# Nanobody substitutions against a Chryseobacterium DUF6876 family protein

Target, a DUF6876 family protein from Chryseobacterium: MMVRKALKNSANDLYDFYQYPEELHSYRGLISITLGIHDLITEENCSWILDVILENQQTLSDHNIQIWELYRIGQDTFNLTGSTDNGEVIFTCENQKFKSFWDYLQIIKKGYLLCLPVERNIY

Starting nanobody, numbered sequentially along the chain: EVQLVESGGGQVETGGSLRLSCQASGSVSGILLEAWFRQRPGKEREFVATIRVSDGITTYGSSVKGRFTISRDNAKSTVYLQMNSLKPEDTAVYYCYAKQKGSRSWGQGTQVTVSS

This is the structural model for those sequences.
Amino acid sequence: MMVRKALKNSANDLYDFYQYPEELHSYRGLISITLGIHDLITEENCSWILDVILENQQTLSDHNIQIWELYRIGQDTFNLTGSTDNGEVIFTCENQKFKSFWDYLQIIKKGYLLCLPVERNIY
Amino acid sequence: EVQLVESGGGQVETGGSLRLSCQASGSVSGILLEAWFRQRPGKEREFVATIRVSDGITTYGSSVKGRFTISRDNAKSTVYLQMNSLKPEDTAVYYCYAKQKGSRSWGQGTQVTVSS
Repeated sequence: MMVRKALKNSANDLYDFYQYPEELHSYRGLISITLGIHDLITEENCSWILDVILENQQTLSDHNIQIWELYRIGQDTFNLTGSTDNGEVIFTCENQKFKSFWDYLQIIKKGYLLCLPVERNIY
Repeated sequence: EVQLVESGGGQVETGGSLRLSCQASGSVSGILLEAWFRQRPGKEREFVATIRVSDGITTYGSSVKGRFTISRDNAKSTVYLQMNSLKPEDTAVYYCYAKQKGSRSWGQGTQVTVSS
């Protein structure tokens, strides 16, 4: 009997259809977000992730490209990390209470834009 | 608003096959992606397969890859899940899912039971 591995159920796979540039949205007057991010935070009730990203830019803004990853560590419990494009972890926020069907989400910050991985090279 | 109705569930022996269907109705022209999820007894819903409407690109959960196939008949707004080589651990309620810009819809689910 093969050992069963845990499946990675990525929210990004459920939002993998934003193929063309769309008009950008403003998030709280502070940053631009793509249509994909706008839909994601509305549909998954996860705008708090954007708030954490924005609240920490005083110390992180020197990193023009930031890879933000939310990953499950338990039932209704997630960790959030921010990394550079080269993989260096520059931020960690542990033990966040959050309920979702999926186990993983990546959001990319490019300067003053938040986008999904599928949108990274569109804007 | 989109309504999704699953069909094709039932009981089947280990090693057997079933084909699930999900008929979409209502505002179907805006559907961008459809998917199947399942919920095993006592477990959270888990991803099974997706299909992107624009180009038919599919993705699969690792536990079903090679055994299950998602497909879509665009003219009928119907998505299918062909399930082959079924195992008892595939026993679950299977849910259809559709995503549009700014909204999502779930079906009511169809039971699949795989007996030893």

All structures and binding outcomes described here come from computation, and none has been measured.

## The CDR loops and the target's acidic residues

The first mutant introduces Leu32Asn and Glu34Asp in CDR1 and Lys101Pro and Arg104Lys in CDR3, and its predicted affinity is lower than that of the starting template. In the template, Lys101 forms a salt bridge with target Glu22 and lies against target Leu35, while Arg104 pairs with target Glu44. The mutant cannot be placed reliably. Proline removes a charge and constrains the loop, which may contribute to the loss.

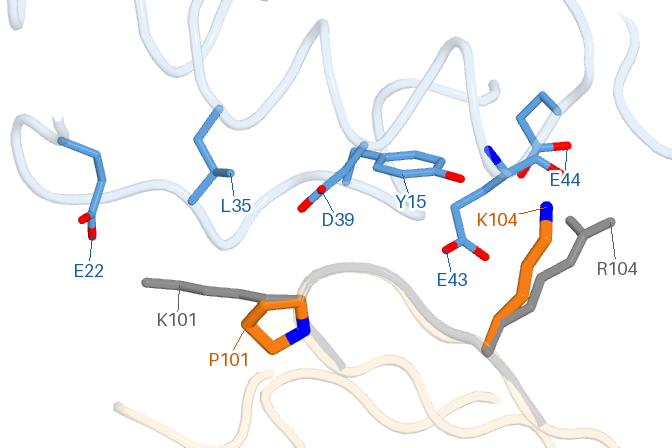
Arg104Lys and Lys101Pro overlaid on the template's pose near target Glu22, Leu35 and Glu44, with old side chains gray, new ones orange and target residues blue. Here and below, any dashes link polar atoms that lie close in one sampled model; the text goes by what most predictions agree on, which may be fewer bonds.

Leu32Asn, Ile57Asp and Arg104Ser together come out ahead in the prediction and become the template. Asn32 rests against target Phe17, as leucine does. Position 104 trades its salt bridge with target Glu44 for a hydrogen bond to target Glu43. Nearby, binder Lys99 reaches target Leu14 and the Gly102 backbone bonds to target Asp39. In CDR2, Asp57 brings a like charge close to target Asp16, normally a cost, which the adjusted fit of CDR3 may outweigh.

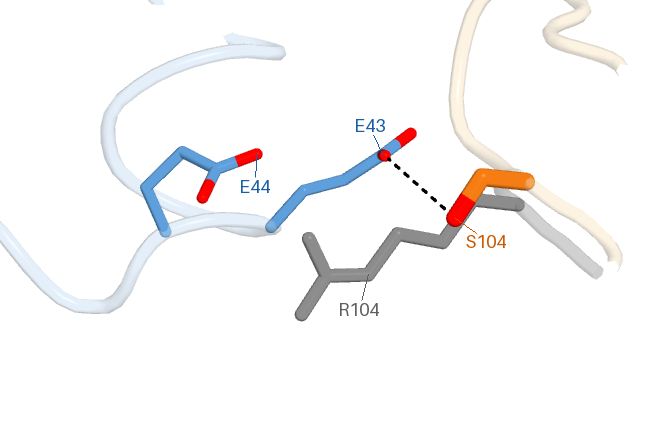
Arg104Ser beside target Glu43 and Glu44.

With Arg52Thr in CDR2 and Tyr97Trp, Gln100Asp and Ser104Glu in CDR3, predicted affinity is much lower. The template's Arg52 holds target Asp16 by both a salt bridge and a hydrogen bond to its backbone, and also contacts target Phe17 and Gln19. No dependable complex emerges for the mutant. Removing this arginine while adding carboxylates near an acidic surface is a plausible cause.

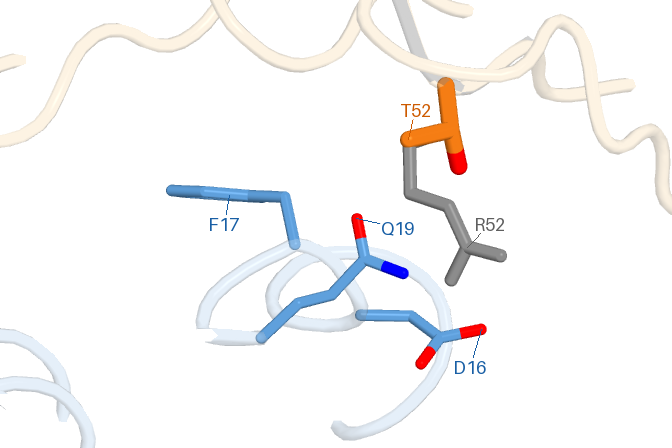
Arg52Thr overlaid on the template's pose, with target Asp16, Phe17 and Gln19.

The mutant carrying Thr50Lys and Lys101Arg is expected to be a stronger binder, and both substitutions pass into the template. Thr50 in CDR2 only grazes the target, whereas the longer lysine lies along target Asp13, bonds to its backbone and forms a salt bridge with target Asp16. Arg101 gives up the bridge to target Glu22 but contacts target Tyr18 as well as Leu35. Hydrogen bonds also shift: the binder's Arg45 backbone gains target Asn9, Gly102 switches to target Glu43, and Ser104 lets go. The added positive charge at target Asp16 is an attractive explanation, although neither substitution is tested alone.

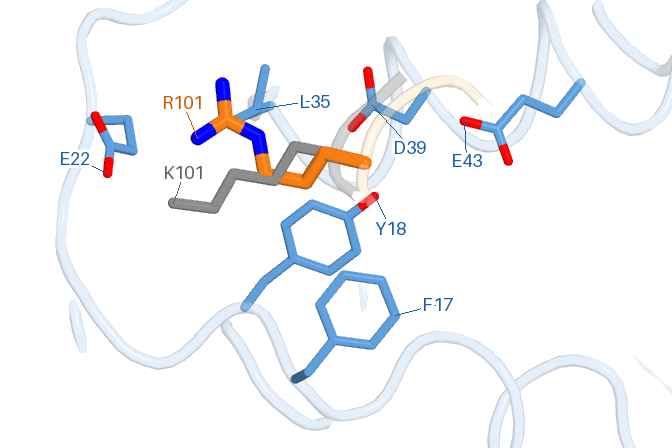
Lys101Arg among target Tyr18, Glu22, Leu35 and Asp39.

## The surface around target Asp13 to Tyr18

Combining Gly30Ser, Asn32Leu and Lys50Thr lowers predicted affinity. In CDR1, position 30 makes no steady contact with either side chain, and position 32 stays against target Phe17. The clearer change is at position 50, where threonine loses the hydrogen bond to target Asp13 and the salt bridge to target Asp16. New contacts, including one between binder Lys99 and target Glu44, apparently do not compensate.

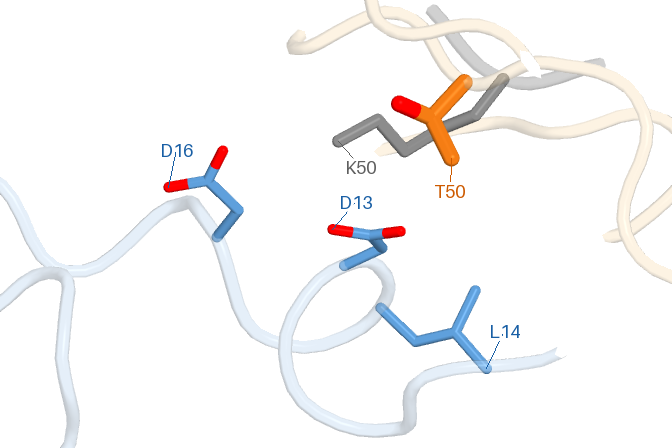
Lys50Thr next to target Asp13, Leu14 and Asp16.

A mutant with Leu33Val, Tyr97Phe, Gln100Phe and Arg101Lys comes out behind in the prediction. Leu33 in CDR1 spans target Leu14 and Phe17, but the shorter valine reaches only Phe17. Phe97 preserves the contact with target Leu14, Phe100 hardly engages, and Lys101 recovers target Glu22 while leaving Tyr18. Reduced hydrophobic packing may matter, as may the lost hydrogen bond between binder Ser54 and target Gln19.

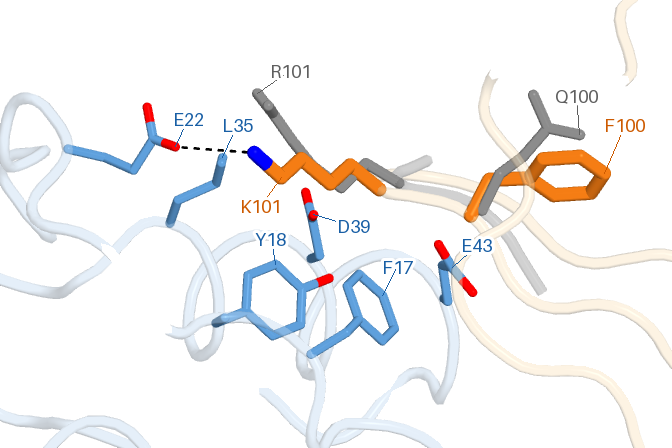
Arg101Lys and Gln100Phe with target Phe17, Tyr18, Glu22, Leu35 and Glu43.

Asn32Leu and Lys50Thr, now without Gly30Ser, are again expected to give a weaker binder. Leu32 keeps the contact with target Phe17, while Thr50 merely brushes target Asp13 and offers target Asp16 no charge. The earlier decline therefore does not require Ser30. The contacts point to the missing lysine, though a contribution from position 32 cannot be excluded.

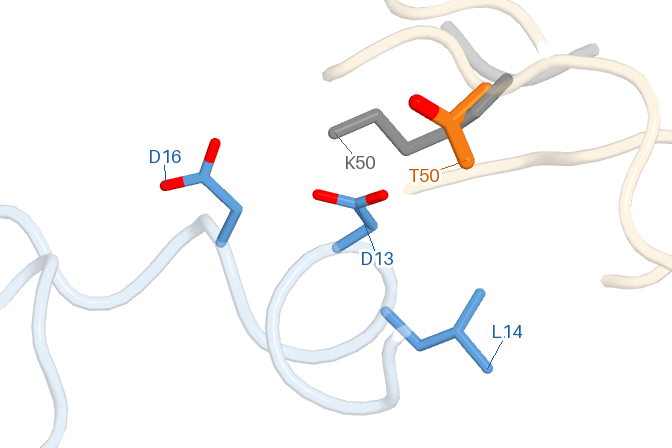
Lys50Thr facing target Asp13, Leu14 and Asp16.

Leu33Tyr, Arg52Gly, Ser54Thr and Arg101Ser leave predicted affinity far below the template's. Tyr33 retains the packing on target Leu14 and Phe17 and adds a hydrogen bond to the Leu14 backbone. Ser101 exchanges contact with target Tyr18 and Leu35 for a hydrogen bond to target Asp39. However, neither Gly52 nor Thr54 holds the target, and the loss of their bonds to target Asp16 and Gln19 probably dominates.

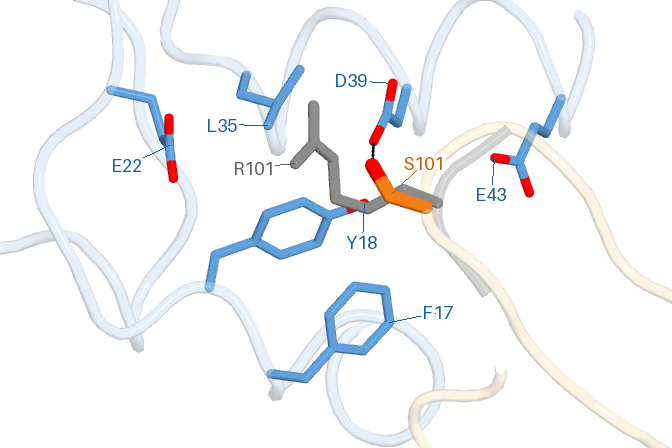
Arg101Ser near target Tyr18, Leu35 and Asp39.

The combination of Lys50Thr, Arg101Pro and Ser104Lys falls far behind in the prediction. It removes the lysine that engages target Asp13 and Asp16 and the arginine that covers target Tyr18 and Leu35, while adding charge at a position with no steady contact. The mutant's binding mode is uncertain, so weakening of both CDR2 and CDR3 is an inference from the template.

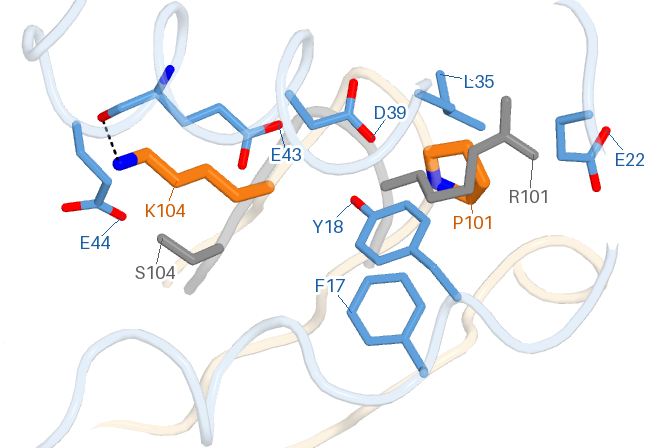
Arg101Pro and Ser104Lys with target Tyr18, Leu35, Glu43 and Glu44.

For Lys50Glu, Arg52Tyr, Ser54Leu and Ser103His, the expectation is a much weaker binder. Both basic partners of target Asp16 disappear, one replaced by a charge likely to repel it, and leucine cannot reproduce the serine's hydrogen bond to target Gln19. Histidine adds bulk where the CDR3 backbone meets target Glu43. No reliable structure is available to distinguish these effects.

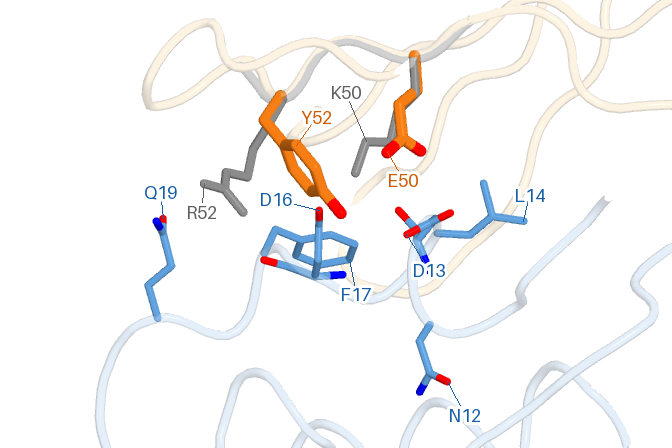
Arg52Tyr and Lys50Glu overlaid on the template's pose, with target Asp13, Asp16, Phe17 and Gln19.

Predicted affinity for Asn32Gly, Arg52Asn, Asp55Arg and Tyr97Ser is also much lower. The smaller Gly32 and Ser97 largely withdraw from target Phe17 and Leu14, respectively, and Asn52 only skims target Asp16 and Phe17. The framework's backbone bonds to target Asn9 are lost too. Arg55 approaches target Asp16 without forming a salt bridge, which suggests that positive charge in CDR2 needs precise placement.

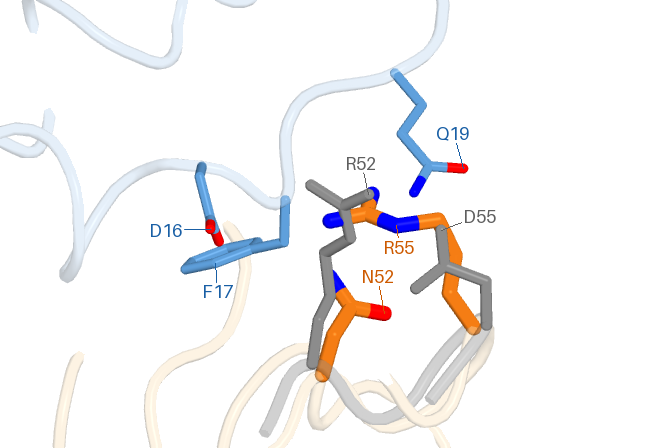
Arg52Asn and Asp55Arg beside target Asp16, Phe17 and Gln19.

## The CDR3 backbone at target Glu43 and the neighboring loops

Gly30Ser with Ser103Gly leaves predicted affinity essentially unchanged, and the template is kept. Ser30 makes no steady contact with the target. The backbone hydrogen bond from position 103 to target Glu43 fades to a marginal contact at no evident cost, so the serine appears dispensable.

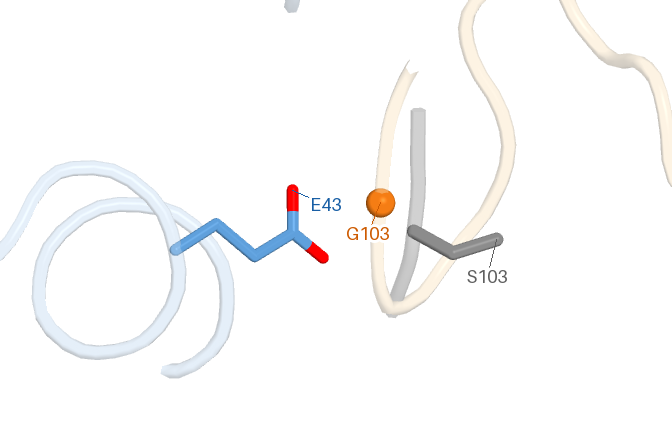
Ser103Gly beside target Glu43.

Glu34Met with Ser103Gly likewise comes out about level in the prediction and is not carried forward. Neither residue at CDR1 position 34 engages the target, and Lys50 loses its packing against target Asp13. Here Gly103 keeps the hydrogen bond to target Glu43, as a bond made by the backbone needs no side chain.

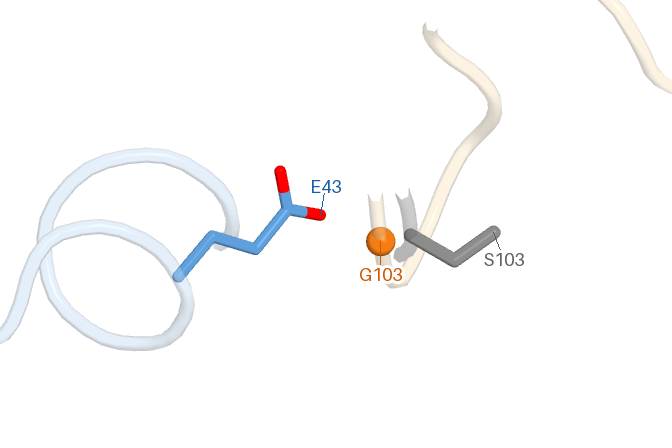
Ser103Gly and target Glu43 in close-up.

The mutant bearing Asn32Leu, Glu34Asp, Lys50Thr and Ser104Arg is expected to bind much more weakly. Arg104 forms a salt bridge with target Glu44 and bonds to the backbone of target Glu43, but Thr50 again forfeits target Asp13 and Asp16. Hydrogen bonds from binder Arg45 to target Asn9 and from binder Lys99 to target Tyr15 also disappear. The drop exceeds that for Asn32Leu and Lys50Thr alone, suggesting an indirect cost from Arg104 or from Asp34, which makes no steady contact.

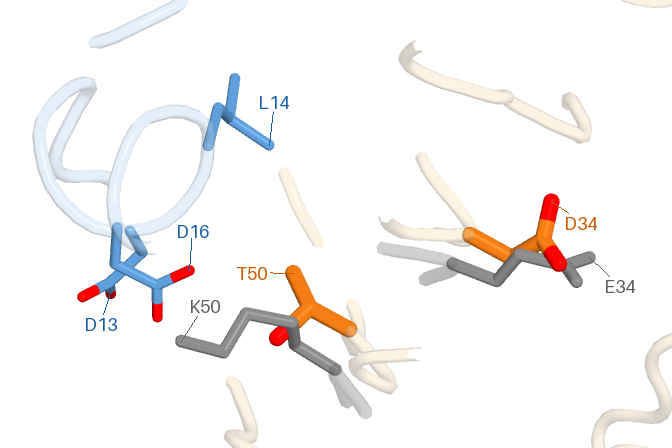
Lys50Thr and Glu34Asp with target Asp13, Leu14 and Asp16.

Arg52Lys, Asp55Tyr and Gly102Gln come out far behind in the prediction. Lys52 keeps the salt bridge to target Asp16 but lacks arginine's backbone bond and packing, so the flat guanidinium group may supply more than charge. Tyr55 finds no partner, and Gln102 loses the backbone bond to target Glu43. The framework also releases target Asn9 and binder Leu33 leaves target Phe17, consistent with a wider shift in the fit.

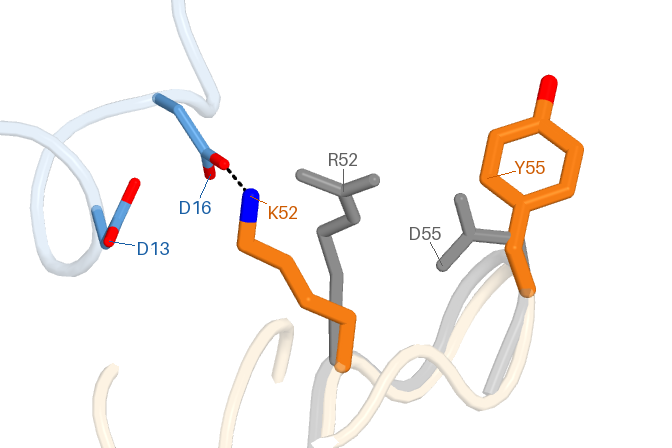
Arg52Lys and Asp55Tyr near target Asp13 and Asp16, with the template overlaid on the mutant's pose.

Pairing Gly102Asn with Ser103Phe sharply lowers predicted affinity. In the template, both positions bond to target Glu43 through their backbones. The mutant has no trustworthy bound arrangement, but larger side chains could plausibly crowd this close approach or alter the shape of the loop.

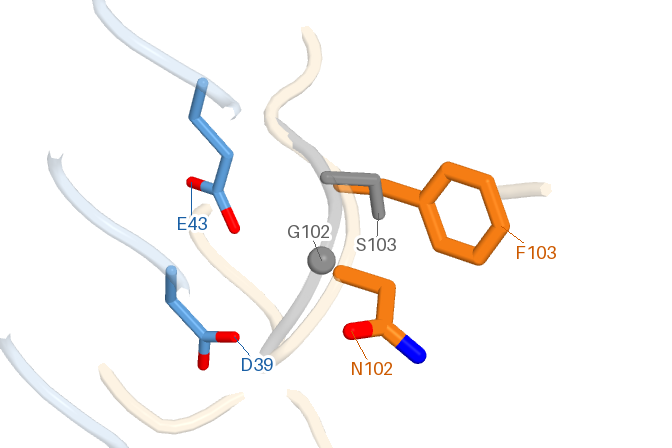
Gly102Asn and Ser103Phe overlaid on the template's pose, with target Asp39 and Glu43.

Lys99Pro and Ser103Arg are expected to produce a far weaker binder. The template's Lys99 lies against target Tyr15 and Phe17, hydrogen-bonds to that tyrosine and forms a salt bridge with target Glu43. Proline has neither the reach nor the charge for this role, and arginine again enlarges position 103. Either could be responsible, and the mutant's placement is too uncertain to say more.

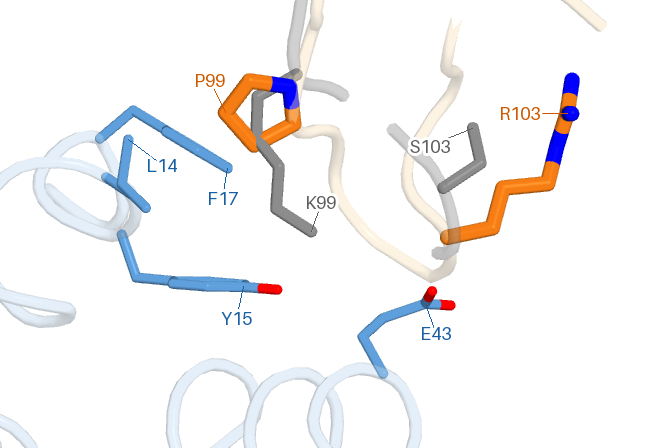
Lys99Pro and Ser103Arg with target Leu14, Tyr15, Phe17 and Glu43.

With Gly30Ser, Gln100Arg, Gly102Ser and Ser103Gly, predicted affinity is higher, and this mutant becomes the template. Ser30 has no steady contact, Arg100 only brushes target Phe17, and Ser102 loses the backbone bond to target Glu43 that Gly103 retains. Binder Asp55 gains a hydrogen bond to target Gln19, while Lys99 loses its bridge to target Glu43 and Arg101 leaves target Tyr18. Because Gly30Ser and Ser103Gly are neutral as a pair, the gain probably involves Arg100, Ser102 or both. The contacts do not clearly explain it.

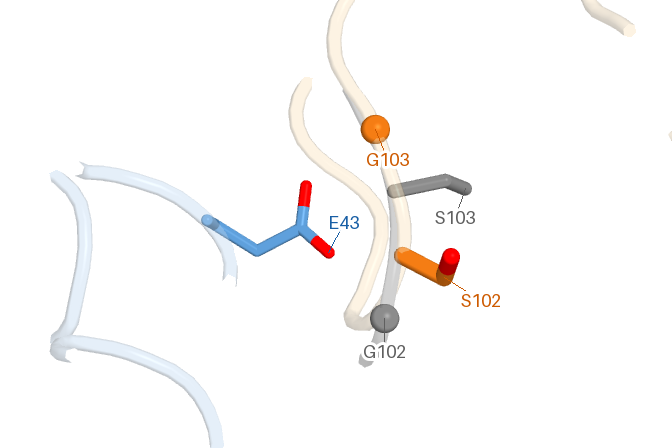
Gly102Ser and Ser103Gly next to target Glu43.

## The interface as a whole

This template is the best design overall, with a confidently modelled interface and a much higher predicted affinity than the starting nanobody. It carries Gly30Ser, Leu32Asn, Thr50Lys, Ile57Asp, Gln100Arg, Lys101Arg, Gly102Ser, Ser103Gly and Arg104Ser.

Its sequence is: EVQLVESGGGQVETGGSLRLSCQASGSVSSINLEAWFRQRPGKEREFVAKIRVSDGDTTYGSSVKGRFTISRDNAKSTVYLQMNSLKPEDTAVYYCYAKRRSGSSWGQGTQVTVSS

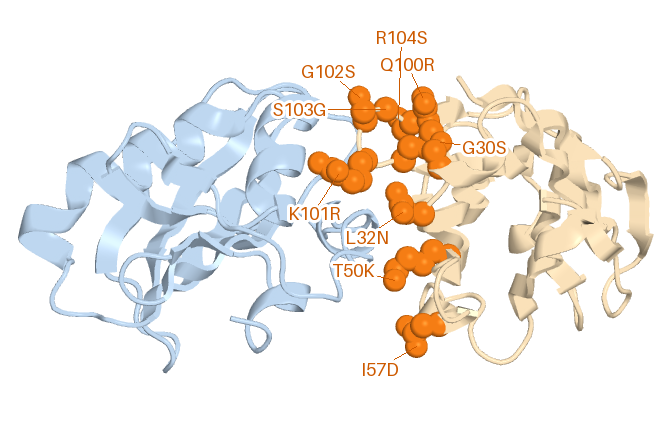
The whole final complex, with the target pale blue, the binder pale orange and side chains that differ from the start shown as orange spheres.

The predictions favor long basic side chains in CDR2, with Lys50 and Arg52 converging on target Asp16 and polar residues at 54 and 55 bonding to target Gln19. Alongside them, the best design covers target Leu14, Phe17 and Phe101 with the hydrophobic or aromatic Leu33, Phe37, Tyr97 and Trp106. Its Asn32 also rests on target Phe17. In the framework, the backbones of Arg45 and Phe47 bond to target Asn9, and binder Glu44 pairs with target Lys5.

In CDR3, the favored arrangement sets Lys99 against target Tyr15 and Phe17, and Arg101 against target Leu35 and Asp39. Small residues, glycine or serine, follow at 102 to 104, where the backbone approaches target Glu43.

The predictions disfavor replacing Lys50 or Arg52, placing proline at 99 or 101, and putting anything larger than serine at 102 or 103. Every mutant with one of these changes comes out behind, although each carries several substitutions, so the recurring patterns are firmer than the effect assigned to any single residue.